The target was acyl-coenzyme A thioesterase THEM4 from Desulfoluna.

Target sequence: MGYRFDPPEVFREMDAQIVSFDAEKETIEVRFPVKRGYRNPMGAMQGGMVVAAMDNTFGPLTVLLGTTSVTTQLNTSFVKPVGRGESHVTVVARVTARSRRQIHMAAEVRNAQGEVAALGTASFLVLETRDPESA

Starting binder: DDIERFFEENRDEFEEALEMLEENGVEFKTSGLTPREIFYNVAVLIEYNGLPIERFDKLIDEYEELEAR

In silico complex, binder last:
């Protein structure tokens, strides 16, 4: 069932919600609840789940920009834990550079108090665009 | 073209979809987009957030058929 507008199942499983999209700034904001299953025994969101939230923010951004793409690079710096009691994280991602077949992006993951918990970058190989080329 | 005619013929439904996004807490800034690009983004935003789109299912299906040509 490959409808063009359907999200990947992981996006739904994470209960992700797009909060905003600015087409001119090529910026998206997505909110993710920190589900109990994402937490380590100390209650902090596992680093791999923080990365999953970032990747599930970059993905929709590429789709909204009208591209089919694959991730070729993803790098994450963990700044501070998403600790016990944090209900959600918010990821803001934006395009930082383009070349003919590549899109480069950056993201910030913020905890429920608005503090930066992680910083990430990503690169995408564009396989197809959905917009017609201008004449 | 067929896509632009599609948007003109369904303008009221398109405007209602934009209002639904706003009512459901989705901020969508359309600066610089064509009507085709706006409709495409609206469809993605609706589907990703799981918003009720029954009245627009036919429009989305028709759009997909036009794009597949």
């Amino acid at each position: 069932m490959g409808y063009r507008f359907d999200p990947p199942e992981v996006f739904r499983e994470m209960d992700a919600q797009i909060v905003s999209f600015d087409a001119e700034k090529e910026t998206i904001e997505v909110r993710f609840p920190v589900k109990r299953g994402y937490r380590n025994p100390m209650g902090a969101m596992q680093g791999g789940m923080v990365v999953a939230a970032m990747d599930n923010t970059f993905g929709p951004l590429t789709v909204l920009l009208g591209t089919t793409s694959v991730t070729t690079q993803l790098n994450t710096s963990f700044v501070k834990p998403v600790g016990r009691g944090e209900s959600h994280v918010t990821v803001v991602a934006r395009v930082t550079a383009r070349s003919r077949r590549q899109i480069h992006m950056a993201a910030e993951v913020r905890n429920a108090q608005g503090e930066v918990a992680a910083l990430g970058t990503a690169s995408f190989l564009v396989l197809e665009t959905r917009d017609p080329e201008s004449a | 073209d067929d896509i632009e005619r599609f948007f003109e013929e369904n303008r009221d439904e398109f405007e209602e979809a934009l209002e639904m996004l706003e009512e459901n807490g989705v901020e969508f800034k359309t600066s610089g987009l064509t009507p085709r690009e706006i409709f495409y983004n609206v469809a993605v935003l609706i589907e990703y957030n799981g918003l009720p789109i029954e009245r627009f299912d036919k429009l989305i299906d028709e759009y997909e058929e036009l794009e597949a040509r």

All structures and changes in binding were predicted by computation, and none was measured.

## Mutant 1

F28W+E37V+L45A was predicted to impair binding severely relative to the starting design, the first parent. Binder Leu45 had rested against target Ile18 and Leu64, and alanine reached neither. Binder Trp28 still met target Phe21, while Val37 only grazed target Ala23. Lost hydrophobic packing at position 45 was the likeliest cause.

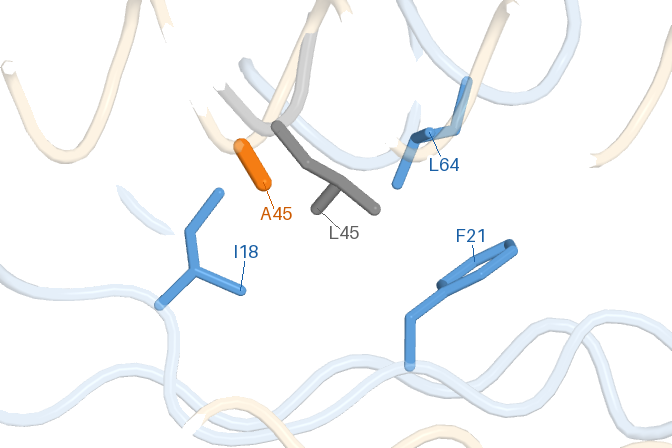
L45A beside target Ile18, Phe21 and Leu64, with the old side chain gray, the new one orange and target residues blue. Here and below, any dashes link polar atoms that lie close in one sampled model; the text counts only contacts that most of the models share.

## Mutant 2

With K29E+N49Y, predicted binding was far weaker. In the parent, Asn49 hydrogen-bonded to target Gln17 and the Ile18 backbone, and Lys29 lay against target Asp22. The mutant could not be placed reliably, so any reason was conjecture: tyrosine may have fitted poorly, or glutamate may have repelled the aspartate.

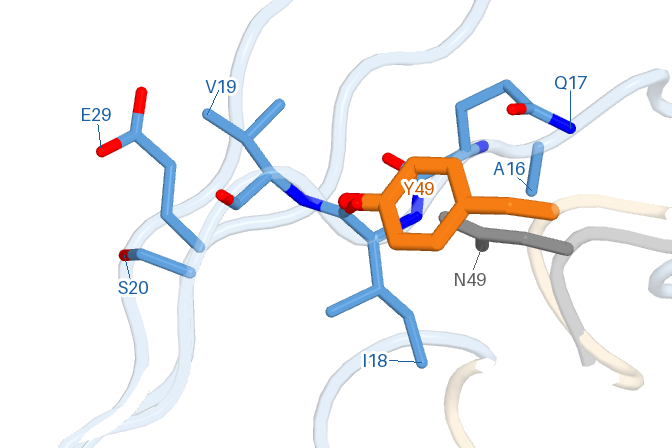
N49Y, laid onto the parent's pose, near target Ala16, Gln17 and Ile18.

## Mutant 3

Predicted affinity decreased sharply for V26A+N49H+Y63F, and no dependable binding geometry emerged. The parent's Val26 had only brushed the target, and its Tyr63 made no lasting contact. Suspicion therefore fell on the loss of binder Asn49, whose amide bonding a histidine ring might not reproduce.

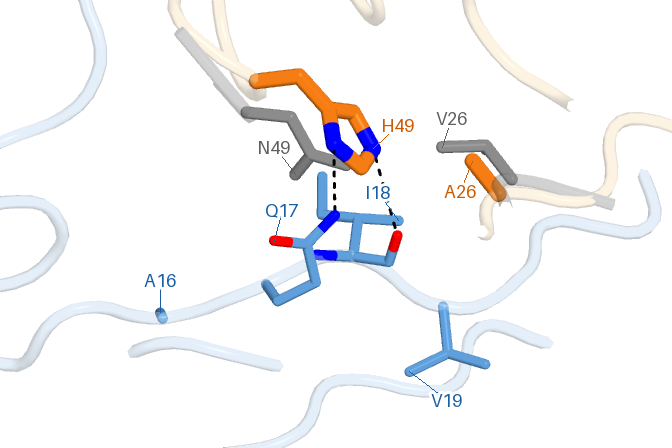
N49H and V26A with target Ala16 through Val19.

## Mutant 4

G25M+R36L+N49R was predicted to impair binding. Binder Arg49 still hydrogen-bonded to target Gln17 and Ile18, and Met25 stayed marginal, but Leu36 lacked the old contact with target Pro132. That loss, or the cost of immobilizing a long arginine, may have contributed.

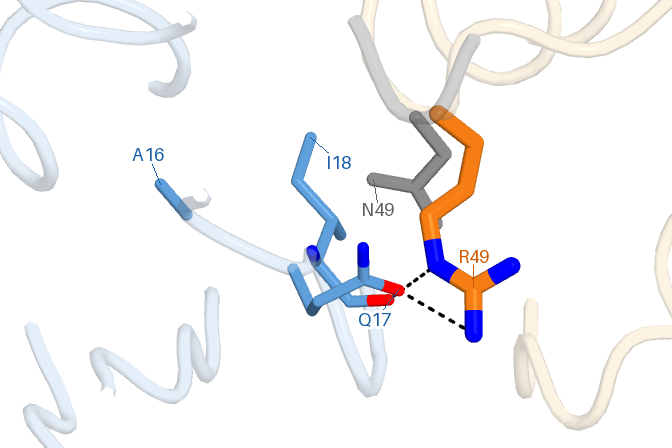
N49R beside target Ala16, Gln17 and Ile18.

## Mutant 5

A43Y+Y48N+E64W gave much weaker predicted binding. The ring of binder Tyr48 had nestled among target Pro7, Pro8, Phe11, Ile18 and Pro60. Of these, asparagine retained only Pro7, though it added a hydrogen bond to the target's Phe5 backbone. Neither new aromatic residue engaged the target steadily, and the binder shifted. A small amide was probably a poor substitute for a ring in such nonpolar surroundings.

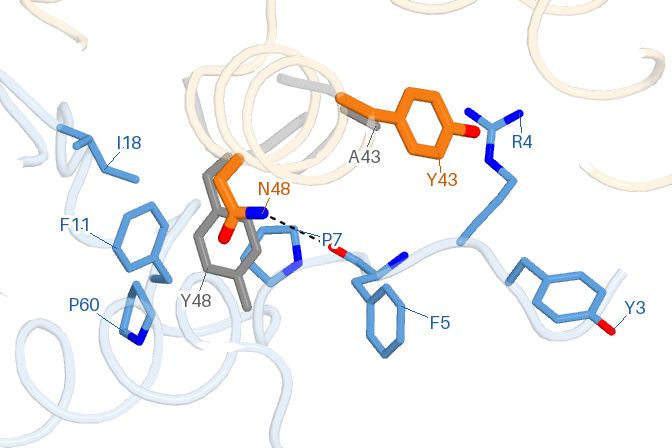
Y48N and A43Y with target residues including Phe5, Pro7, Phe11 and Pro60.

## Mutant 6

Predicted affinity decreased with Y48Q+N49Q. Binder Gln48 touched target Pro7 and Pro60 and bonded to the Phe5 backbone, but gave up Pro8, Phe11 and Ile18. Binder Gln49 bonded to the target backbone at Ala16 and Ile18. The new polar contacts apparently did not repay the lost aromatic packing.

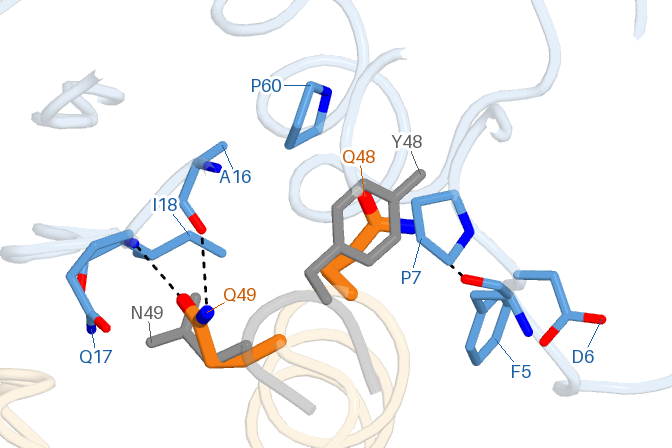
Y48Q and N49Q near target Phe5, Pro7, Ala16, Ile18 and Pro60.

## Mutant 7

G25W+E27M+N49Q was predicted to impair binding greatly. The parent's Glu27 had paired its backbone with target Val19 and Phe21, just along the strand from where binder Asn49 bonded. The modelled complex was too uncertain to show what became of these contacts or which swap mattered.

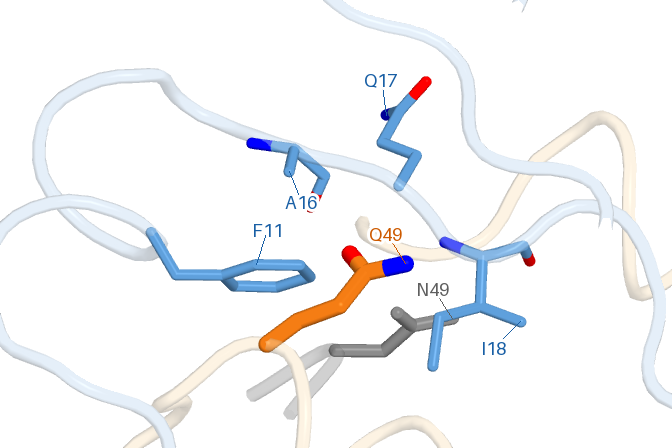
N49Q with target Phe11, Ala16, Gln17 and Ile18.

## Mutant 8

For V26N+R36Q+N49Y, predicted binding was far weaker, again without a trustworthy placement. Tyrosine at binder position 49 had now given this result alongside different companions, strengthening the inference that it could not replace asparagine against target Gln17 and Ile18.

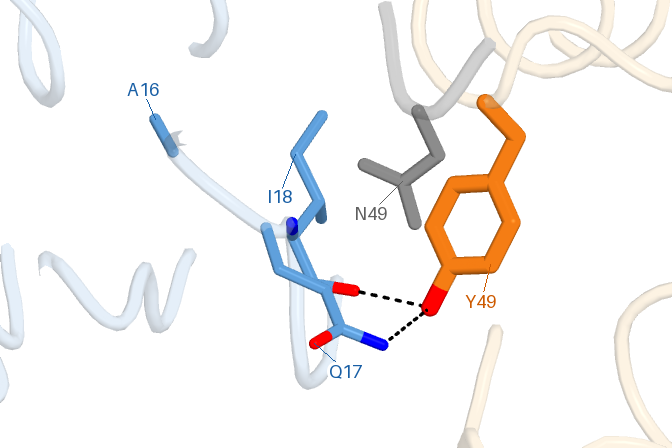
N49Y next to target Ala16, Gln17 and Ile18.

## Mutant 9

L33M+L45Y brought a large decrease in predicted affinity. Binder Tyr45 kept target Ile18 and bonded to the Phe21 backbone but left Leu64, while binder Met33 lost target Ala23. The backbone hydrogen bond between binder Lys29 and target Phe21 also disappeared, suggesting that the larger ring disturbed the neighboring strand pairing.

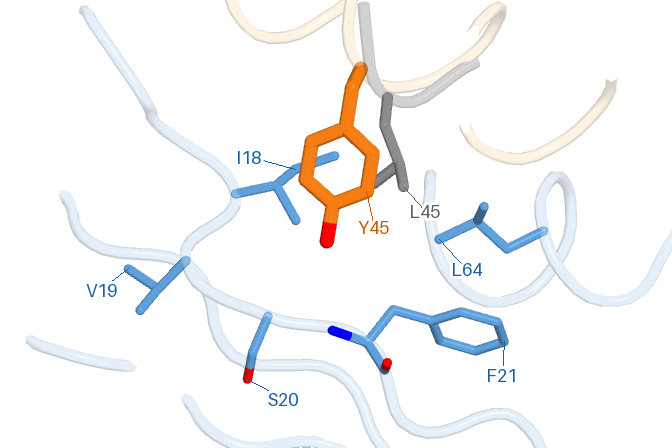
L45Y with target Ile18 through Phe21 and Leu64.

## Mutant 10

T30S+Y40N+E64L was predicted to improve binding, and this mutant became the parent. Binder Tyr40 had contacted target Phe5, Val63, Leu64 and Arg130; the smaller asparagine kept Phe5 and hydrogen-bonded to target Arg4. Binder Leu64 settled against target Gly2 and Phe5, in a region that glutamate had only skimmed, and binder Ser30 grazed target Ala23. Nonpolar cover for Phe5 plausibly helped, although no swap was tested alone.

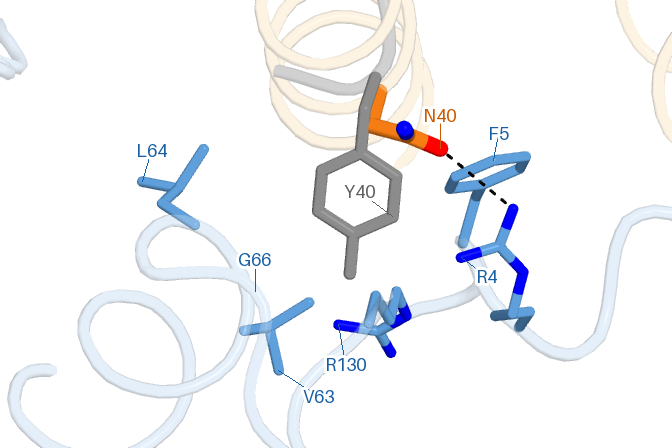
Y40N among target Arg4, Phe5, Val63, Leu64 and Arg130.

## Mutant 11

Against the new parent, N49F+L64F weakened predicted binding. Binder Phe49 found broad nonpolar contact, including target Phe11, Ile28 and Val30, but forfeited the asparagine's hydrogen bonds. Binder Phe64 kept target Phe5 and lost Gly2, while the binder's Asn40 and Ala43 disengaged. The added hydrophobic contact seemingly could not offset these losses.

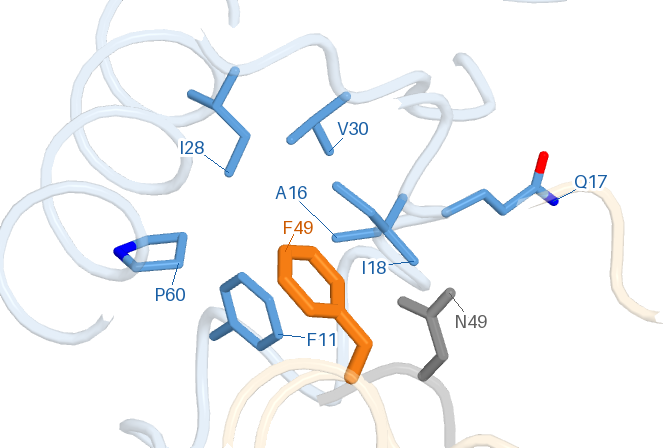
N49F among target Phe11, Ala16, Ile18, Ile28, Val30 and Pro60.

## Mutant 12

E4Q+Y48W left predicted affinity essentially unchanged, and the parent was retained. Binder position 4 stayed clear of the target. Trp48 covered most of the tyrosine's site, exchanging target Ile18 for Val63 and bonding to the Phe5 backbone. Asparagine and glutamine had made that bond too, so broad aromatic packing seemed the more important feature.

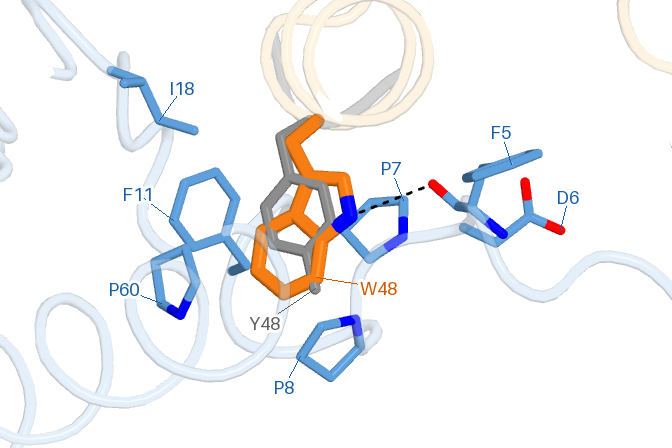
Y48W with target Phe5, Pro7, Pro8, Phe11 and Pro60.

## Mutant 13

Predicted binding was about the same with R36E+A43S, which was not carried forward. Binder Arg36 had only brushed target Asp131 and Ser134, so glutamate had little contact to lose. Binder Ser43, nearly as small as alanine, still lay against target Phe5.

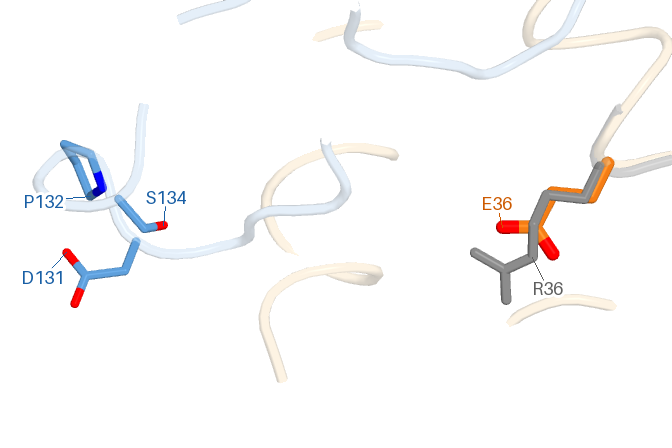
R36E near target Asp131, Pro132 and Ser134.

## Mutant 14

L33E+N49G+Y63R was predicted to impair binding severely. Binder Gly49 lost the hydrogen bonds to target Gln17 and Ile18. The charged replacements for binder Leu33 and Tyr63 abandoned target Ala23 and Phe5, respectively. New salt bridges from binder Asp57 and Asp61 to target Arg4 apparently could not compensate for such widespread losses.

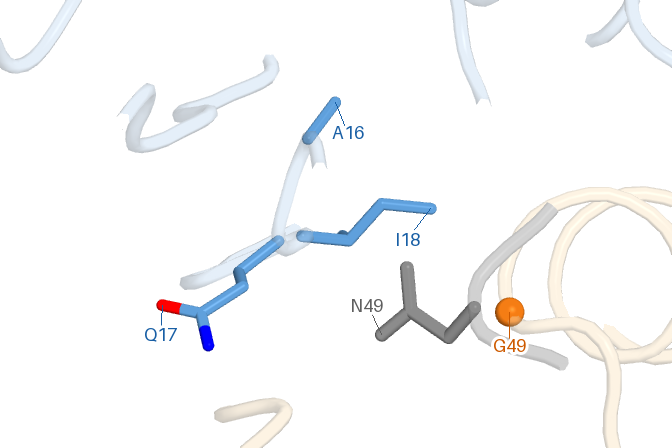
N49G beside target Ala16, Gln17 and Ile18.

## Mutant 15

With L45S+Y63F, predicted affinity decreased. Binder Phe63 preserved the contact with target Phe5, but Ser45 scarcely reached target Ile18 and lost target Leu64. Together with the alanine and tyrosine results, this suggested that position 45 needed a medium-sized hydrophobic side chain.

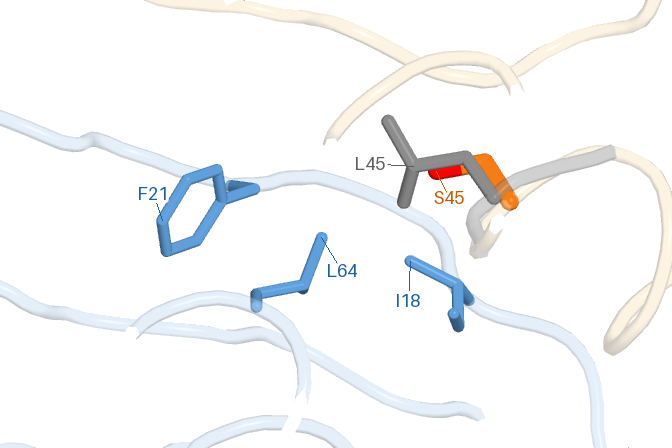
L45S with target Ile18, Phe21 and Leu64.

## Mutant 16

Predicted binding was stronger with E27K+A43G, and both swaps passed into the parent. Binder Lys27 kept the backbone bonds to target Val19 and Phe21 and the contact with Ser20, whereas Gly43 touched target Phe5 less than alanine had. The contacts did not explain the gain. Lysine might have suited the nearby acidic target residues Asp22 and Glu24, but it formed no salt bridge.

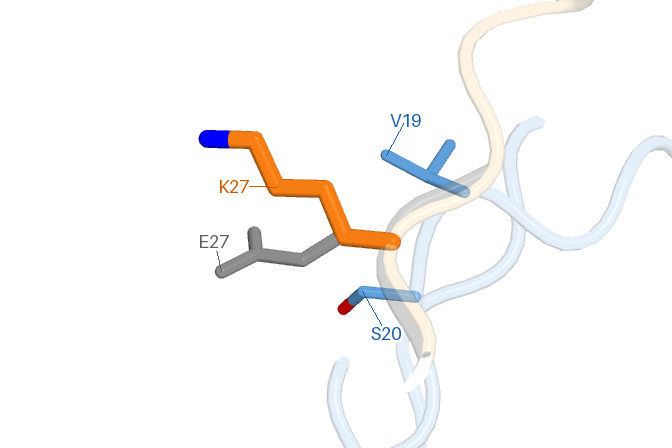
E27K alongside target Val19 and Ser20.

## Mutant 17

D12E+S31L was predicted to impair binding. Binder position 12 remained out of contact, and Leu31 met target Glu24 as serine had. A nonpolar group beside a carboxylate may have been unfavorable, but the contacts offered no clear cause; binder Glu67 even gained a salt bridge to target Arg4.

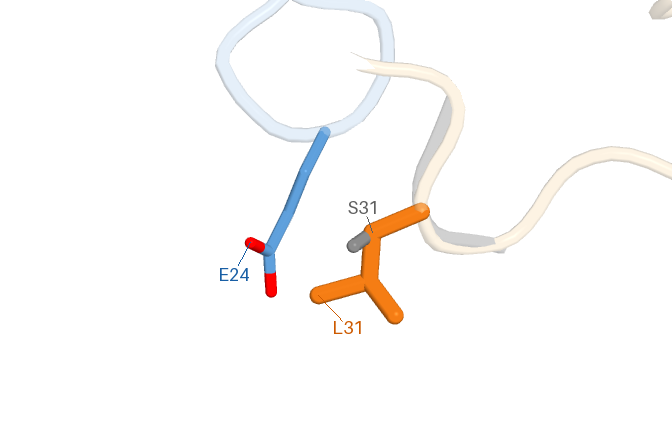
S31L next to target Glu24.

## Mutant 18

Predicted affinity decreased for D12E+E47S+L51I. Of these binder positions, only 47 engaged the target. Serine removed a like-charge encounter with target Asp6 and hydrogen-bonded to it and to the Phe5 backbone, but surrendered the salt bridge to target Arg12. That ion pair may have been worth more, although D12E, shared with the previous mutant, could not be excluded.

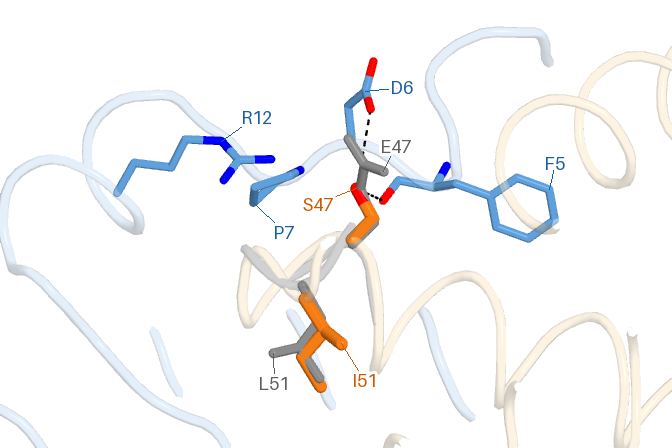
E47S and L51I with target Phe5, Asp6, Pro7 and Arg12.

## What the target favored

The best design was mutant 16, which carried E27K+T30S+Y40N+A43G+E64L relative to the start and had stronger predicted binding.

Final binder: DDIERFFEENRDEFEEALEMLEENGVKFKSSGLTPREIFNNVGVLIEYNGLPIERFDKLIDEYLELEAR

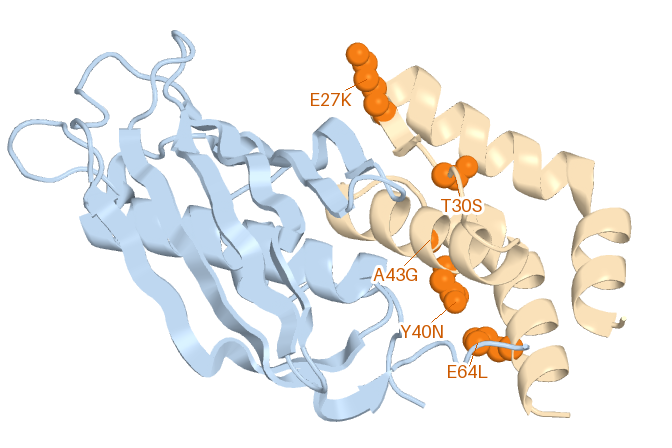
The final complex, with the target pale blue, the binder pale orange and side chains that differ from the start as orange spheres.

The predictions favored a binder that paired a strand with the target's strand and laid a helix across the adjoining nonpolar surface. Binder positions 27 and 29 supplied backbone hydrogen bonds along target Val19 to Ala23, with Phe28 against target Phe21. On the binder helix, Val44 and Leu45 together covered target Phe5, Ile18, Val63 and Leu64. Position 48 appeared to need a large aromatic, tyrosine or tryptophan, and position 49 an asparagine to bond with the target strand. Every mutant that replaced this asparagine had weaker predicted binding, though each carried other swaps.

Around that core, the predictions favored binder Glu47 opposite target Arg12 and a small residue at binder position 43. The binder's Lys27, Ser30, Asn40 and Leu64 were supported only in combination. The changes to avoid were shrinking Leu45 or making it aromatic, putting an amide at position 48, and replacing Asn49, even when the substitute offered new hydrogen bonds or broader packing.